Nanobody variants against Migration and invasion enhancer 1

The binder covers a mostly helical surface of Migration and invasion enhancer 1 from Nematocera, where charged and hydrophobic side chains lie together, bordered by a strand and a loop.

Target sequence: MSQREELNQKPHVDIEYCNVCNSKPQCLELAGLIREQIPEAEVVCRTGRRGSFEVQINDTLVHSKLSSLAFPRYEEVVQNVRNARDGLPVNKVTEQPITDCVVQ

Starting nanobody (VHH): QVQLVESGGALVQPGGSLRLSCAASGFSLSRYYMRWYRQAPGKEREWVAGIFALNGQISYEDSVKGRFTISRDDARNTVYLQMNSLKPEDTAVYYCAAVKFESESSFKPKYYWGQGTQVTVSS

Predicted complex (target, then binder):
Amino acid sequence: MSQREELNQKPHVDIEYCNVCNSKPQCLELAGLIREQIPEAEVVCRTGRRGSFEVQINDTLVHSKLSSLAFPRYEEVVQNVRNARDGLPVNKVTEQPITDCVVQ
Amino acid sequence: QVQLVESGGALVQPGGSLRLSCAASGFSLSRYYMRWYRQAPGKEREWVAGIFALNGQISYEDSVKGRFTISRDDARNTVYLQMNSLKPEDTAVYYCAAVKFESESSFKPKYYWGQGTQVTVSS
């Protein structure tokens, strides 16, 4: 029974975003992507601090725009949510893909 | 009024290349999650590629990764799908979609669809 609980976990995702920065569209995009790929995930987009885009999965902070000054890579957030669903470790997300857009 | 018009679908030989265009009017496509979908006869519509709104992140369905490239030209308000190394299983009607998530409580996307363009890969 206990091992099945790890495979049946419902990830909780909390995304704090800055409304005055007009970051709601980014939160809705990420939340929508999460729900499309992990339908059992519970996702909350809530307004918060200026400059924020703070992603927590099961109360573990995996990304902070307040610290990194960057949005997260969406695919890495989704993979962490999938890991949480599957009982695997949840780790900090790679920041903005600087290597993908080095020249501007 | 949001309007999307796809073009560039054609009959091509296996191994060939084709570039699809999706011209948007009535909105700036840079403010929408833009996606390409395809539907083969008798199958469900499937996602192929997407480019996110403001941050421009790109993702692909595994079977097209490395062969297809999505891109966006904001000046022309147009999204492209460059399709290389085409295979018979790529035969489908290709649809462009603009996706907007307007509700925090449901996160249900609102889709605006084009009419589609036919791609046929055959000898």
């Amino acid at each position: 029974m206990s091992q099945r609980e790890e495979l049946n976990q419902k990830p909780h995702v909390d995304i704090e975003y800055c409304n005055v920065c007009n970051s709601k569209p980014q939160c809705l995009e990420l939340a929508g992507l999460i729900r499309e790929q992990i339908p059992e995930a519970e996702v909350v987009c809530r307004t918060g601090r200026r400059g924020s885009f703070e992603v927590q999965i099961n109360d573990t902070l995996v990304h902070s725009k307040l610290s990194s000054l960057a949005f997260p890579r969406y695919e890495e957030v989704v993979q962490n949510v999938r890991n949480a669903r599957d009982g695997l470790p949840v780790n900090k997300v790679t920041e903005q893909p600087i290597t993908d857009c080095v020249v501007q | 009024q949001v309007q999307l018009v796809e073009s560039g679908g054609a009959l091509v030989q296996p191994g060939g290349s084709l570039r699809l265009s999706c011209a948007a009017s009535g909105f700036s496509l840079s403010r929408y999650y833009m996606r390409w979908y395809r539907q083969a006869p008798g199958k469900e519509r499937e996602w192929v590629a997407g480019i996110f709104a403001l941050n421009g992140q790109i993702s692909y369905e595994d079977s097209v990764k490395g062969r297809f490239t999505i891109s966006r030209d904001d000046a022309r308000n147009t999204v492209y799908l460059q399709m290389n190394s085409l295979k018979p299983e790529d035969t489908a009607v290709y649809y462009c979609a603009a996706v907007k998530f307007e509700s925090e409580s449901s996160f249900k996307p609102k889709y605006y669809w084009g009419q589609g363009t036919q791609v046929t890969v055959s000898s």

Numbering is sequential along each chain and follows no antibody scheme. Every structure here, like every gain, loss or tie in binding, is computed rather than measured. Each variant is made from and compared with the current lead, the best design so far.

Is glutamate in place of the binder's Ser103 tolerated without loss of predicted affinity?

Prediction: Yes, and affinity even improves. In CDR3, serine only grazes target Leu28, whereas glutamate forms a salt bridge with target Lys24. The added charge pair probably explains the gain, and this variant becomes the lead.

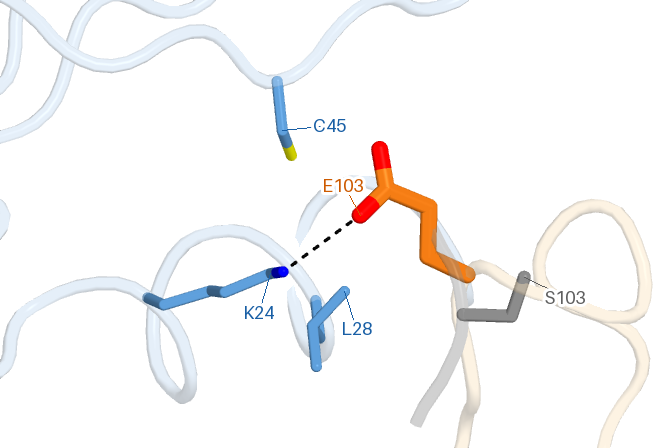
Glutamate (orange) in place of Ser103 (gray), with target Lys24, Leu28 and Cys45 in blue. In every panel, a dashed line is a polar contact in that particular model; only those that persist from model to model count as bonds in the text.

Does lysine in place of Ala53 make the modelled binder less effective?

Prediction: Yes, far less effective. Ala53 in CDR2 makes a backbone hydrogen bond to target Glu29, and with lysine no reliable binding arrangement emerges. The site may lack room for a long side chain, even one of complementary charge. Alanine stays.

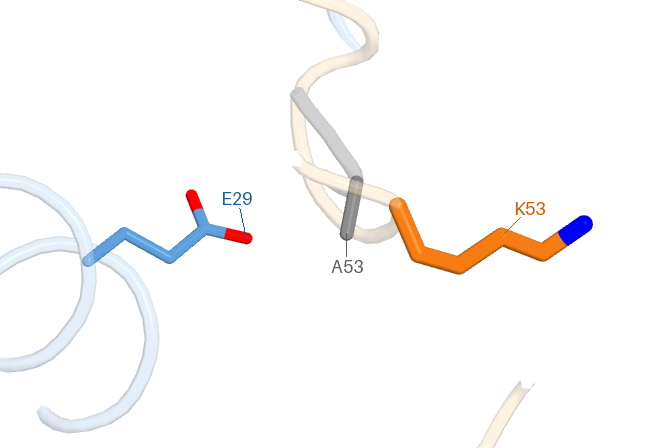
Lysine in place of Ala53, with target Glu29.

Does threonine in place of Asn55 raise, lower or preserve computed binding?

Prediction: It roughly preserves it. This CDR2 position gives up a hydrogen bond to target Tyr74 and rests against target Phe71 instead, apparently an even trade. The lead is unchanged.

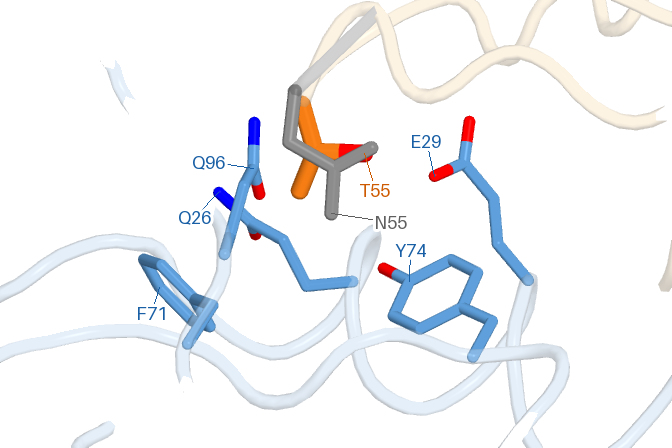
Threonine in place of Asn55, with target Phe71 and Tyr74.

Is the variant with asparagine in place of Ser106 a poorer predicted binder than the current lead?

Prediction: No, it is a better one, and Asn106 is carried forward. Both side chains merely brush target Arg35, so the contacts do not explain the gain.

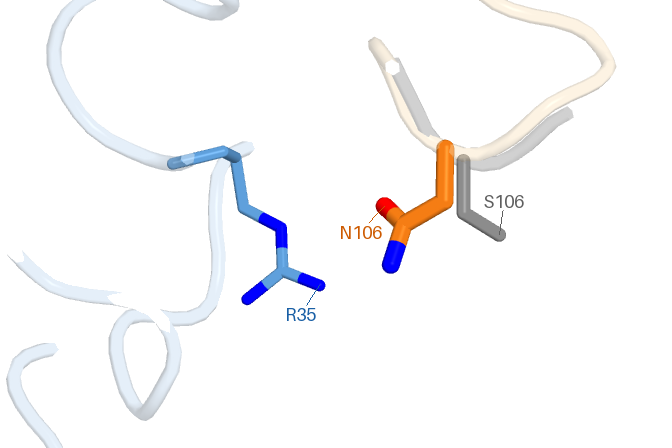
Asparagine in place of Ser106, with target Arg35.

Is glutamine in place of Phe101 expected to enhance or reduce affinity?

Prediction: It reduces it sharply. The CDR3 ring lies across target Leu28, Glu29, Gly32 and Glu36, while the glutamine variant cannot be placed with confidence. A flexible, polar amide probably covers this helical surface poorly. Phenylalanine stays.

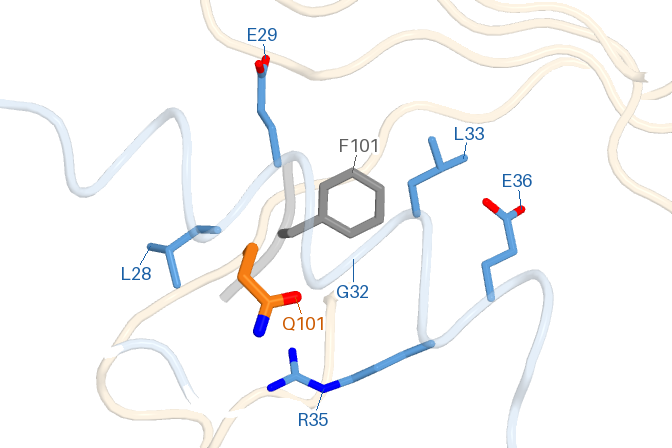
Glutamine in place of Phe101, with target Leu28, Glu29, Gly32 and Glu36.

Would tryptophan in place of Phe107 be expected to give a better binder?

Prediction: No, a worse one. Phenylalanine nestles among target Leu28, Ala31, Arg35, Val43 and Cys45. Tryptophan picks up Gly32 but loses both strand residues, Val43 and Cys45, while binder Phe101 loses target Leu28 and Glu29. The larger ring seems to fit badly and is not kept.

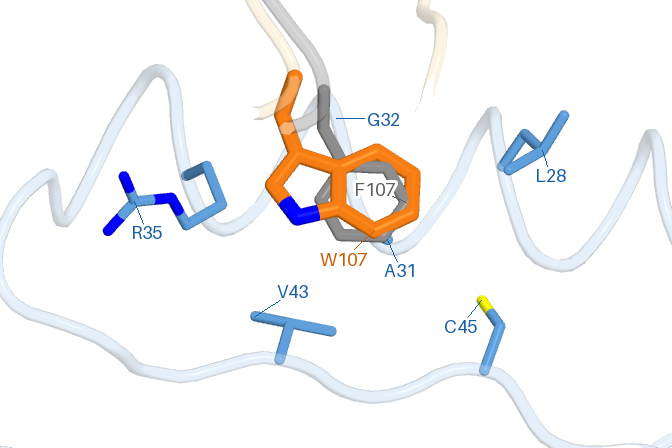
Tryptophan in place of Phe107, with target Leu28, Ala31, Val43 and Cys45.

Are glutamate in place of Gln57 and asparagine in place of Phe101 tolerated without loss of predicted affinity?

Prediction: No, much affinity is lost, and no dependable complex emerges. In the lead, Gln57 hydrogen-bonds to target Gln96 and the backbone of target Pro72 and Tyr74, while Phe101 covers the helix. Losing the ring may be enough to explain the drop, but neither mutation is isolated. Both are discarded.

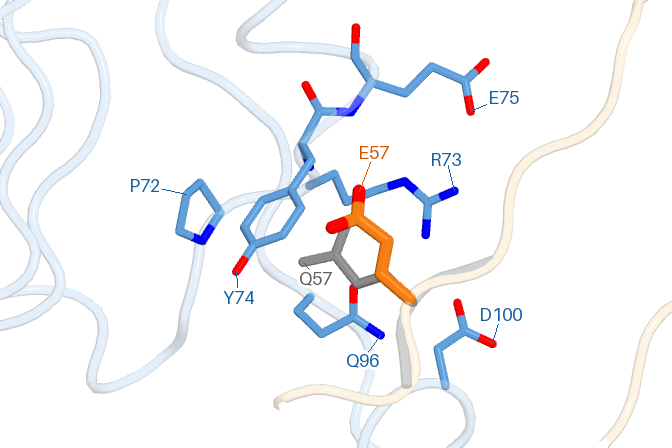
Glutamate in place of Gln57, laid onto the earlier design's pose, with target Pro72, Tyr74 and Gln96.

Do glutamine in place of Phe101 and lysine in place of Tyr111 make the modelled binder less effective?

Prediction: Yes, far less effective. The pair removes the ring covering the helix and the tyrosine that hydrogen-bonds to target Glu36, leaving the binding mode uncertain. Gln101 is very damaging alone, so this says little about lysine. The lead stands.

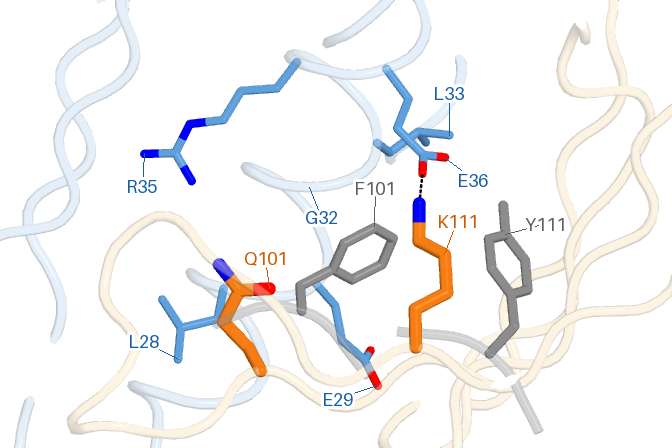
Glutamine in place of Phe101 and lysine in place of Tyr111, with target Gly32 and Glu36.

Do threonine in place of Asn55 and tyrosine in place of Phe107 raise, lower or preserve computed binding?

Prediction: They leave it about the same. Threonine again trades target Tyr74 for Phe71. Tyrosine keeps target Leu28, Ala31, Arg35 and Val43, losing only Cys45, which suggests that a single ring still fits. Neither is adopted here.

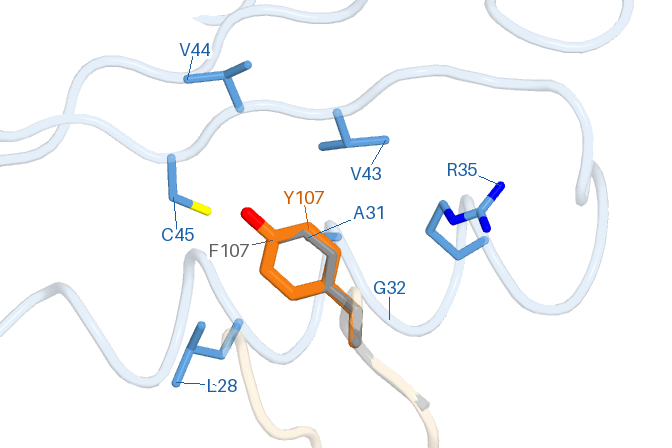
Tyrosine in place of Phe107, with target Leu28, Ala31, Val43 and Cys45.

Is the variant with phenylalanine in place of Tyr33 and leucine in place of Phe52 a poorer predicted binder than the current lead?

Prediction: No, it is about equivalent. Binder position 33 in CDR1, previously at the fringe, now meets target Leu33. Position 52 loses that residue but keeps target Glu29 and Tyr74, and binder Asn55 loses its hydrogen bond to Tyr74. Gains and losses may cancel, and the lead stays.

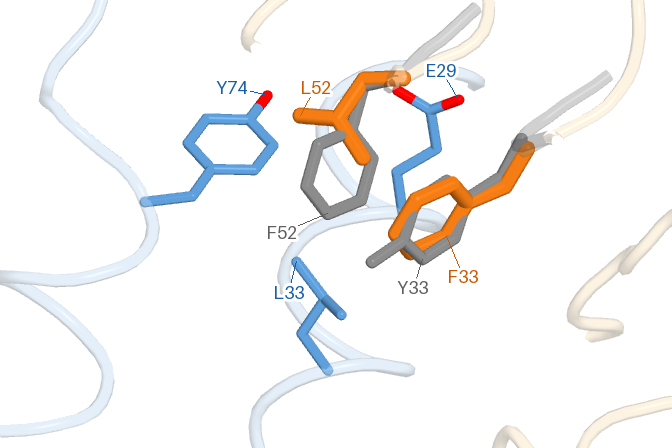
Leucine in place of Phe52 and phenylalanine in place of Tyr33, with target Glu29, Leu33 and Tyr74.

Is histidine in place of Leu54 expected to enhance or reduce affinity?

Prediction: Neither. Histidine keeps leucine's contacts with target Pro25 and Gln26 and adds Glu29. The cost of burying a more polar side chain may offset the wider coverage. The lead keeps leucine.

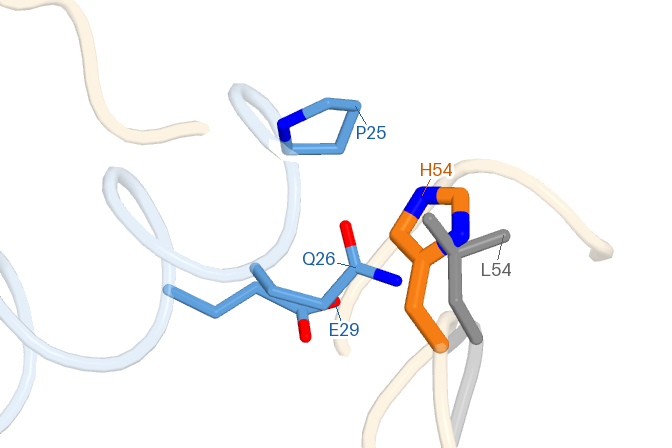
Histidine in place of Leu54, with target Pro25, Gln26 and Glu29.

Would arginine in place of Tyr111 be expected to give a better binder?

Prediction: No, a worse one, although the hydrogen bond to target Glu36 becomes a salt bridge. Binder Arg35 already pairs with that glutamate, so a second positive charge may add too little to make up for the lost ring. Tyrosine stays.

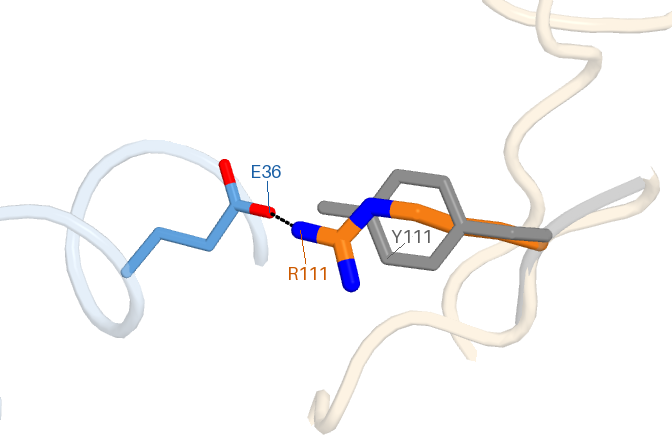
Arginine in place of Tyr111, with target Glu36.

Are isoleucine in place of Tyr33 and phenylalanine in place of Leu54 tolerated without loss of predicted affinity?

Prediction: Yes, and affinity improves. Isoleucine leans on target Glu29, which tyrosine hardly reaches. Phe54 retains target Pro25 and Gln26 and adds packing and a backbone hydrogen bond with Glu29. Elsewhere, binder Asn55 settles against target Tyr74 and binder Phe107 against target Gly32, while binder Phe101 loses target Leu28 and Glu29. A closer fit around Glu29 plausibly helps, though the credit cannot be divided. Both mutations enter the lead.

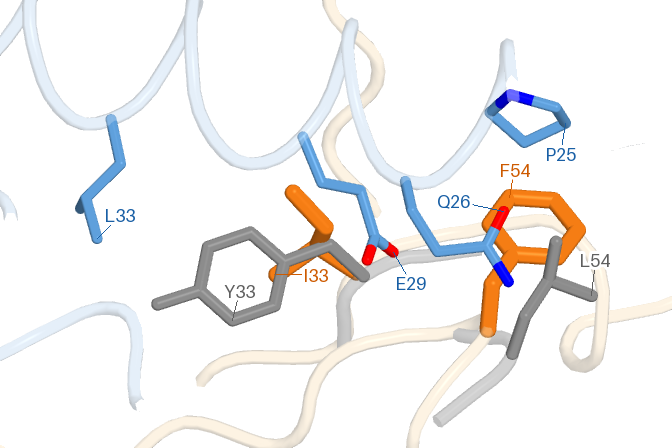
Phenylalanine in place of Leu54 and isoleucine in place of Tyr33, with target Pro25, Gln26 and Glu29.

In this new lead, does tryptophan in place of Phe107 make the modelled binder less effective?

Prediction: Yes, less effective. Tryptophan loses target Gly32, Val43 and Cys45, and binder Glu103 loses its salt bridge to target Lys24. Again the extra bulk appears to disturb nearby CDR3 contacts, and phenylalanine stays.

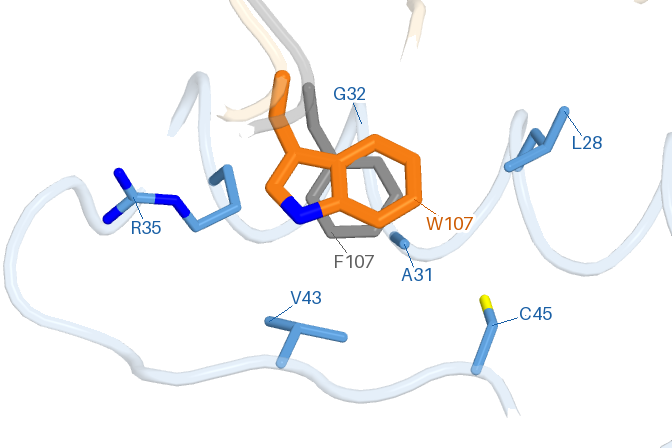
Tryptophan in place of Phe107, with target Gly32, Val43 and Cys45.

Does threonine in place of Phe101 raise, lower or preserve computed binding?

Prediction: It lowers it. Threonine keeps target Gly32 and adds Leu28. Binder Asn106 gains a backbone hydrogen bond to target Arg35, binder Pro109 meets target Gly32 and Glu36, and binder Phe107 loses Gly32. These contacts do not readily explain the loss, but a broad ring may cover the flat patch at a glycine better. Phe101 remains.

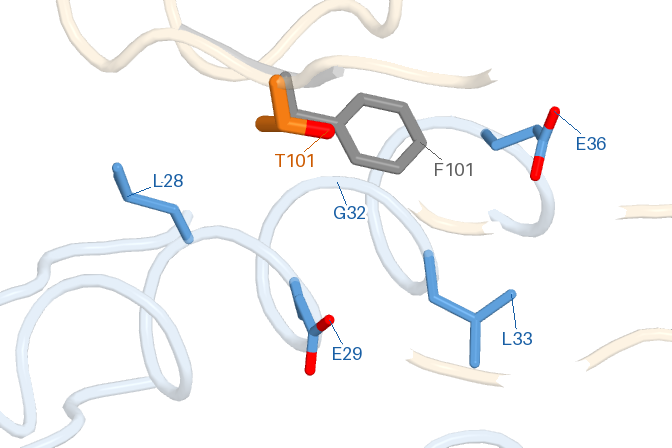
Threonine in place of Phe101, with target Leu28, Gly32 and Glu36.

Is the variant with glutamate in place of Pro109 and histidine in place of Tyr111 a poorer predicted binder than the current lead?

Prediction: Yes, far poorer, with no trustworthy placement on the target. In the lead, proline skims target Glu36 and tyrosine hydrogen-bonds to it. Charge repulsion, a looser loop or a lost hydrogen bond could each contribute. Neither mutation is kept.

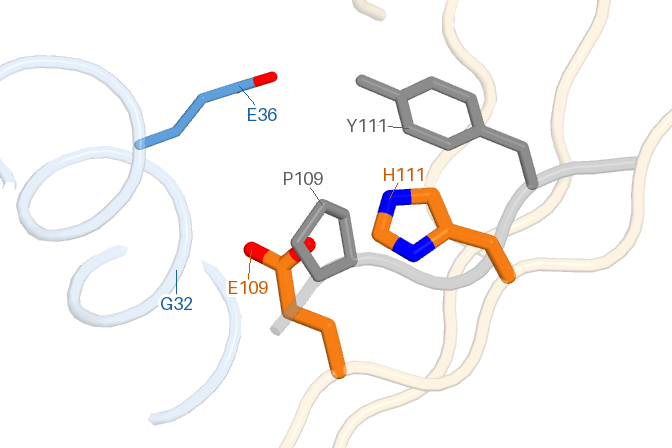
Glutamate in place of Pro109 and histidine in place of Tyr111, with target Gly32 and Glu36.

Are aspartate in place of the binder's Arg35 and tryptophan in place of Phe54 expected to enhance or reduce affinity?

Prediction: They reduce it greatly, and no convincing complex forms. Aspartate reverses the charge that pairs with target Glu36, while tryptophan may crowd the site where Phe54 meets target Pro25, Gln26 and Glu29. Either could be responsible, and both are dropped.

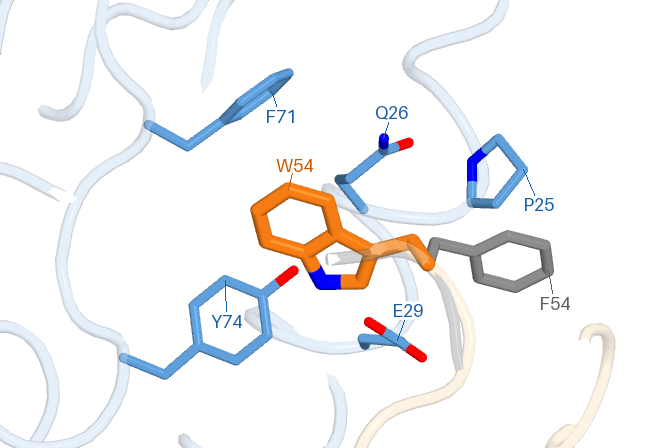
Tryptophan in place of Phe54, laid onto the earlier design's pose, with target Pro25, Gln26 and Glu29.

Would tyrosine in place of Phe52 be expected to give a better binder?

Prediction: No, a worse one. Both rings touch target Glu29, Leu33 and Tyr74, and binder Glu103 even gains target Leu28, so the contacts leave the loss unexplained. The added hydroxyl may be buried without a partner. Phenylalanine stays.

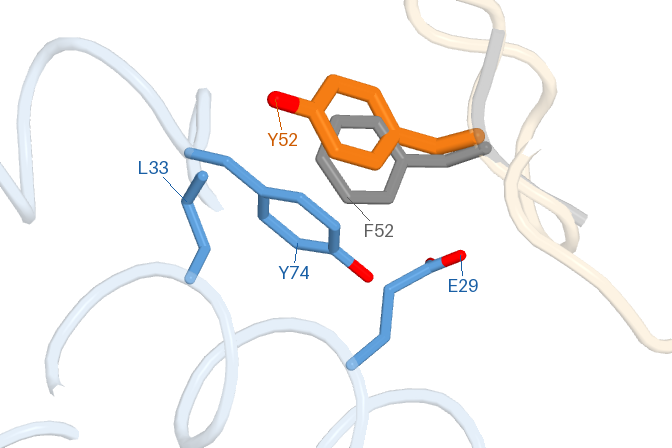
Tyrosine in place of Phe52, with target Glu29, Leu33 and Tyr74.

Are isoleucine in place of the binder's Leu29 and threonine in place of Asn55 tolerated without loss of predicted affinity?

Prediction: Yes, and affinity rises, so both are kept. Thr55 gives up the hydrogen bond to target Tyr74 but stays against it and adds target Phe71. Neither residue at position 29 makes lasting target contact. Since threonine alone is neutral in an earlier lead, the gain may depend on Ile29 shaping CDR1 or on the mutations adopted in between.

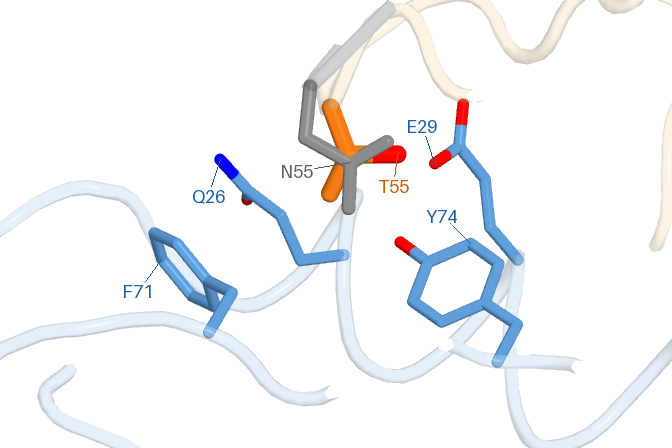
Threonine in place of Asn55, with target Phe71 and Tyr74.

This variant is the best overall and is predicted to bind far better than the start. It carries Ile29, Ile33, Phe54, Thr55, Glu103 and Asn106, and its interface is modelled with confidence.

Final sequence: QVQLVESGGALVQPGGSLRLSCAASGFSISRYIMRWYRQAPGKEREWVAGIFAFTGQISYEDSVKGRFTISRDDARNTVYLQMNSLKPEDTAVYYCAAVKFEEESNFKPKYYWGQGTQVTVSS

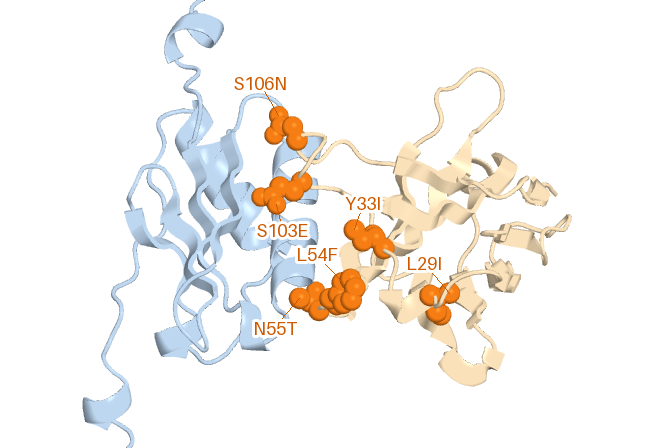
The final complex, with the target pale blue, the binder pale orange and side chains that differ from the start as orange spheres.

Against this target, the predictions favor aromatic rings of the appropriate size along the helix. Phenylalanine is preferred at binder position 101, over target Gly32, and at 52, against target Leu33 and Tyr74. Position 107 needs a ring that also reaches the strand, either phenylalanine or, apparently, tyrosine. Binder Ile33 and Phe54 are favored together around target Glu29, with a small residue at 53.

Polar partners complete the modelled interface: binder Glu103 for target Lys24, binder Arg35 and Tyr111 for target Glu36, and binder Gln57 for the backbone of target Pro72 and Tyr74. Asn106 and the pairing of Ile29 with Thr55 are also favored, for less evident reasons. The predictions argue against lysine at 53, tyrosine at 52, polar replacements at 101, tryptophan at 107 and arginine at 111. Acidic residues facing target Glu36 also look risky, though that evidence comes only from paired mutations.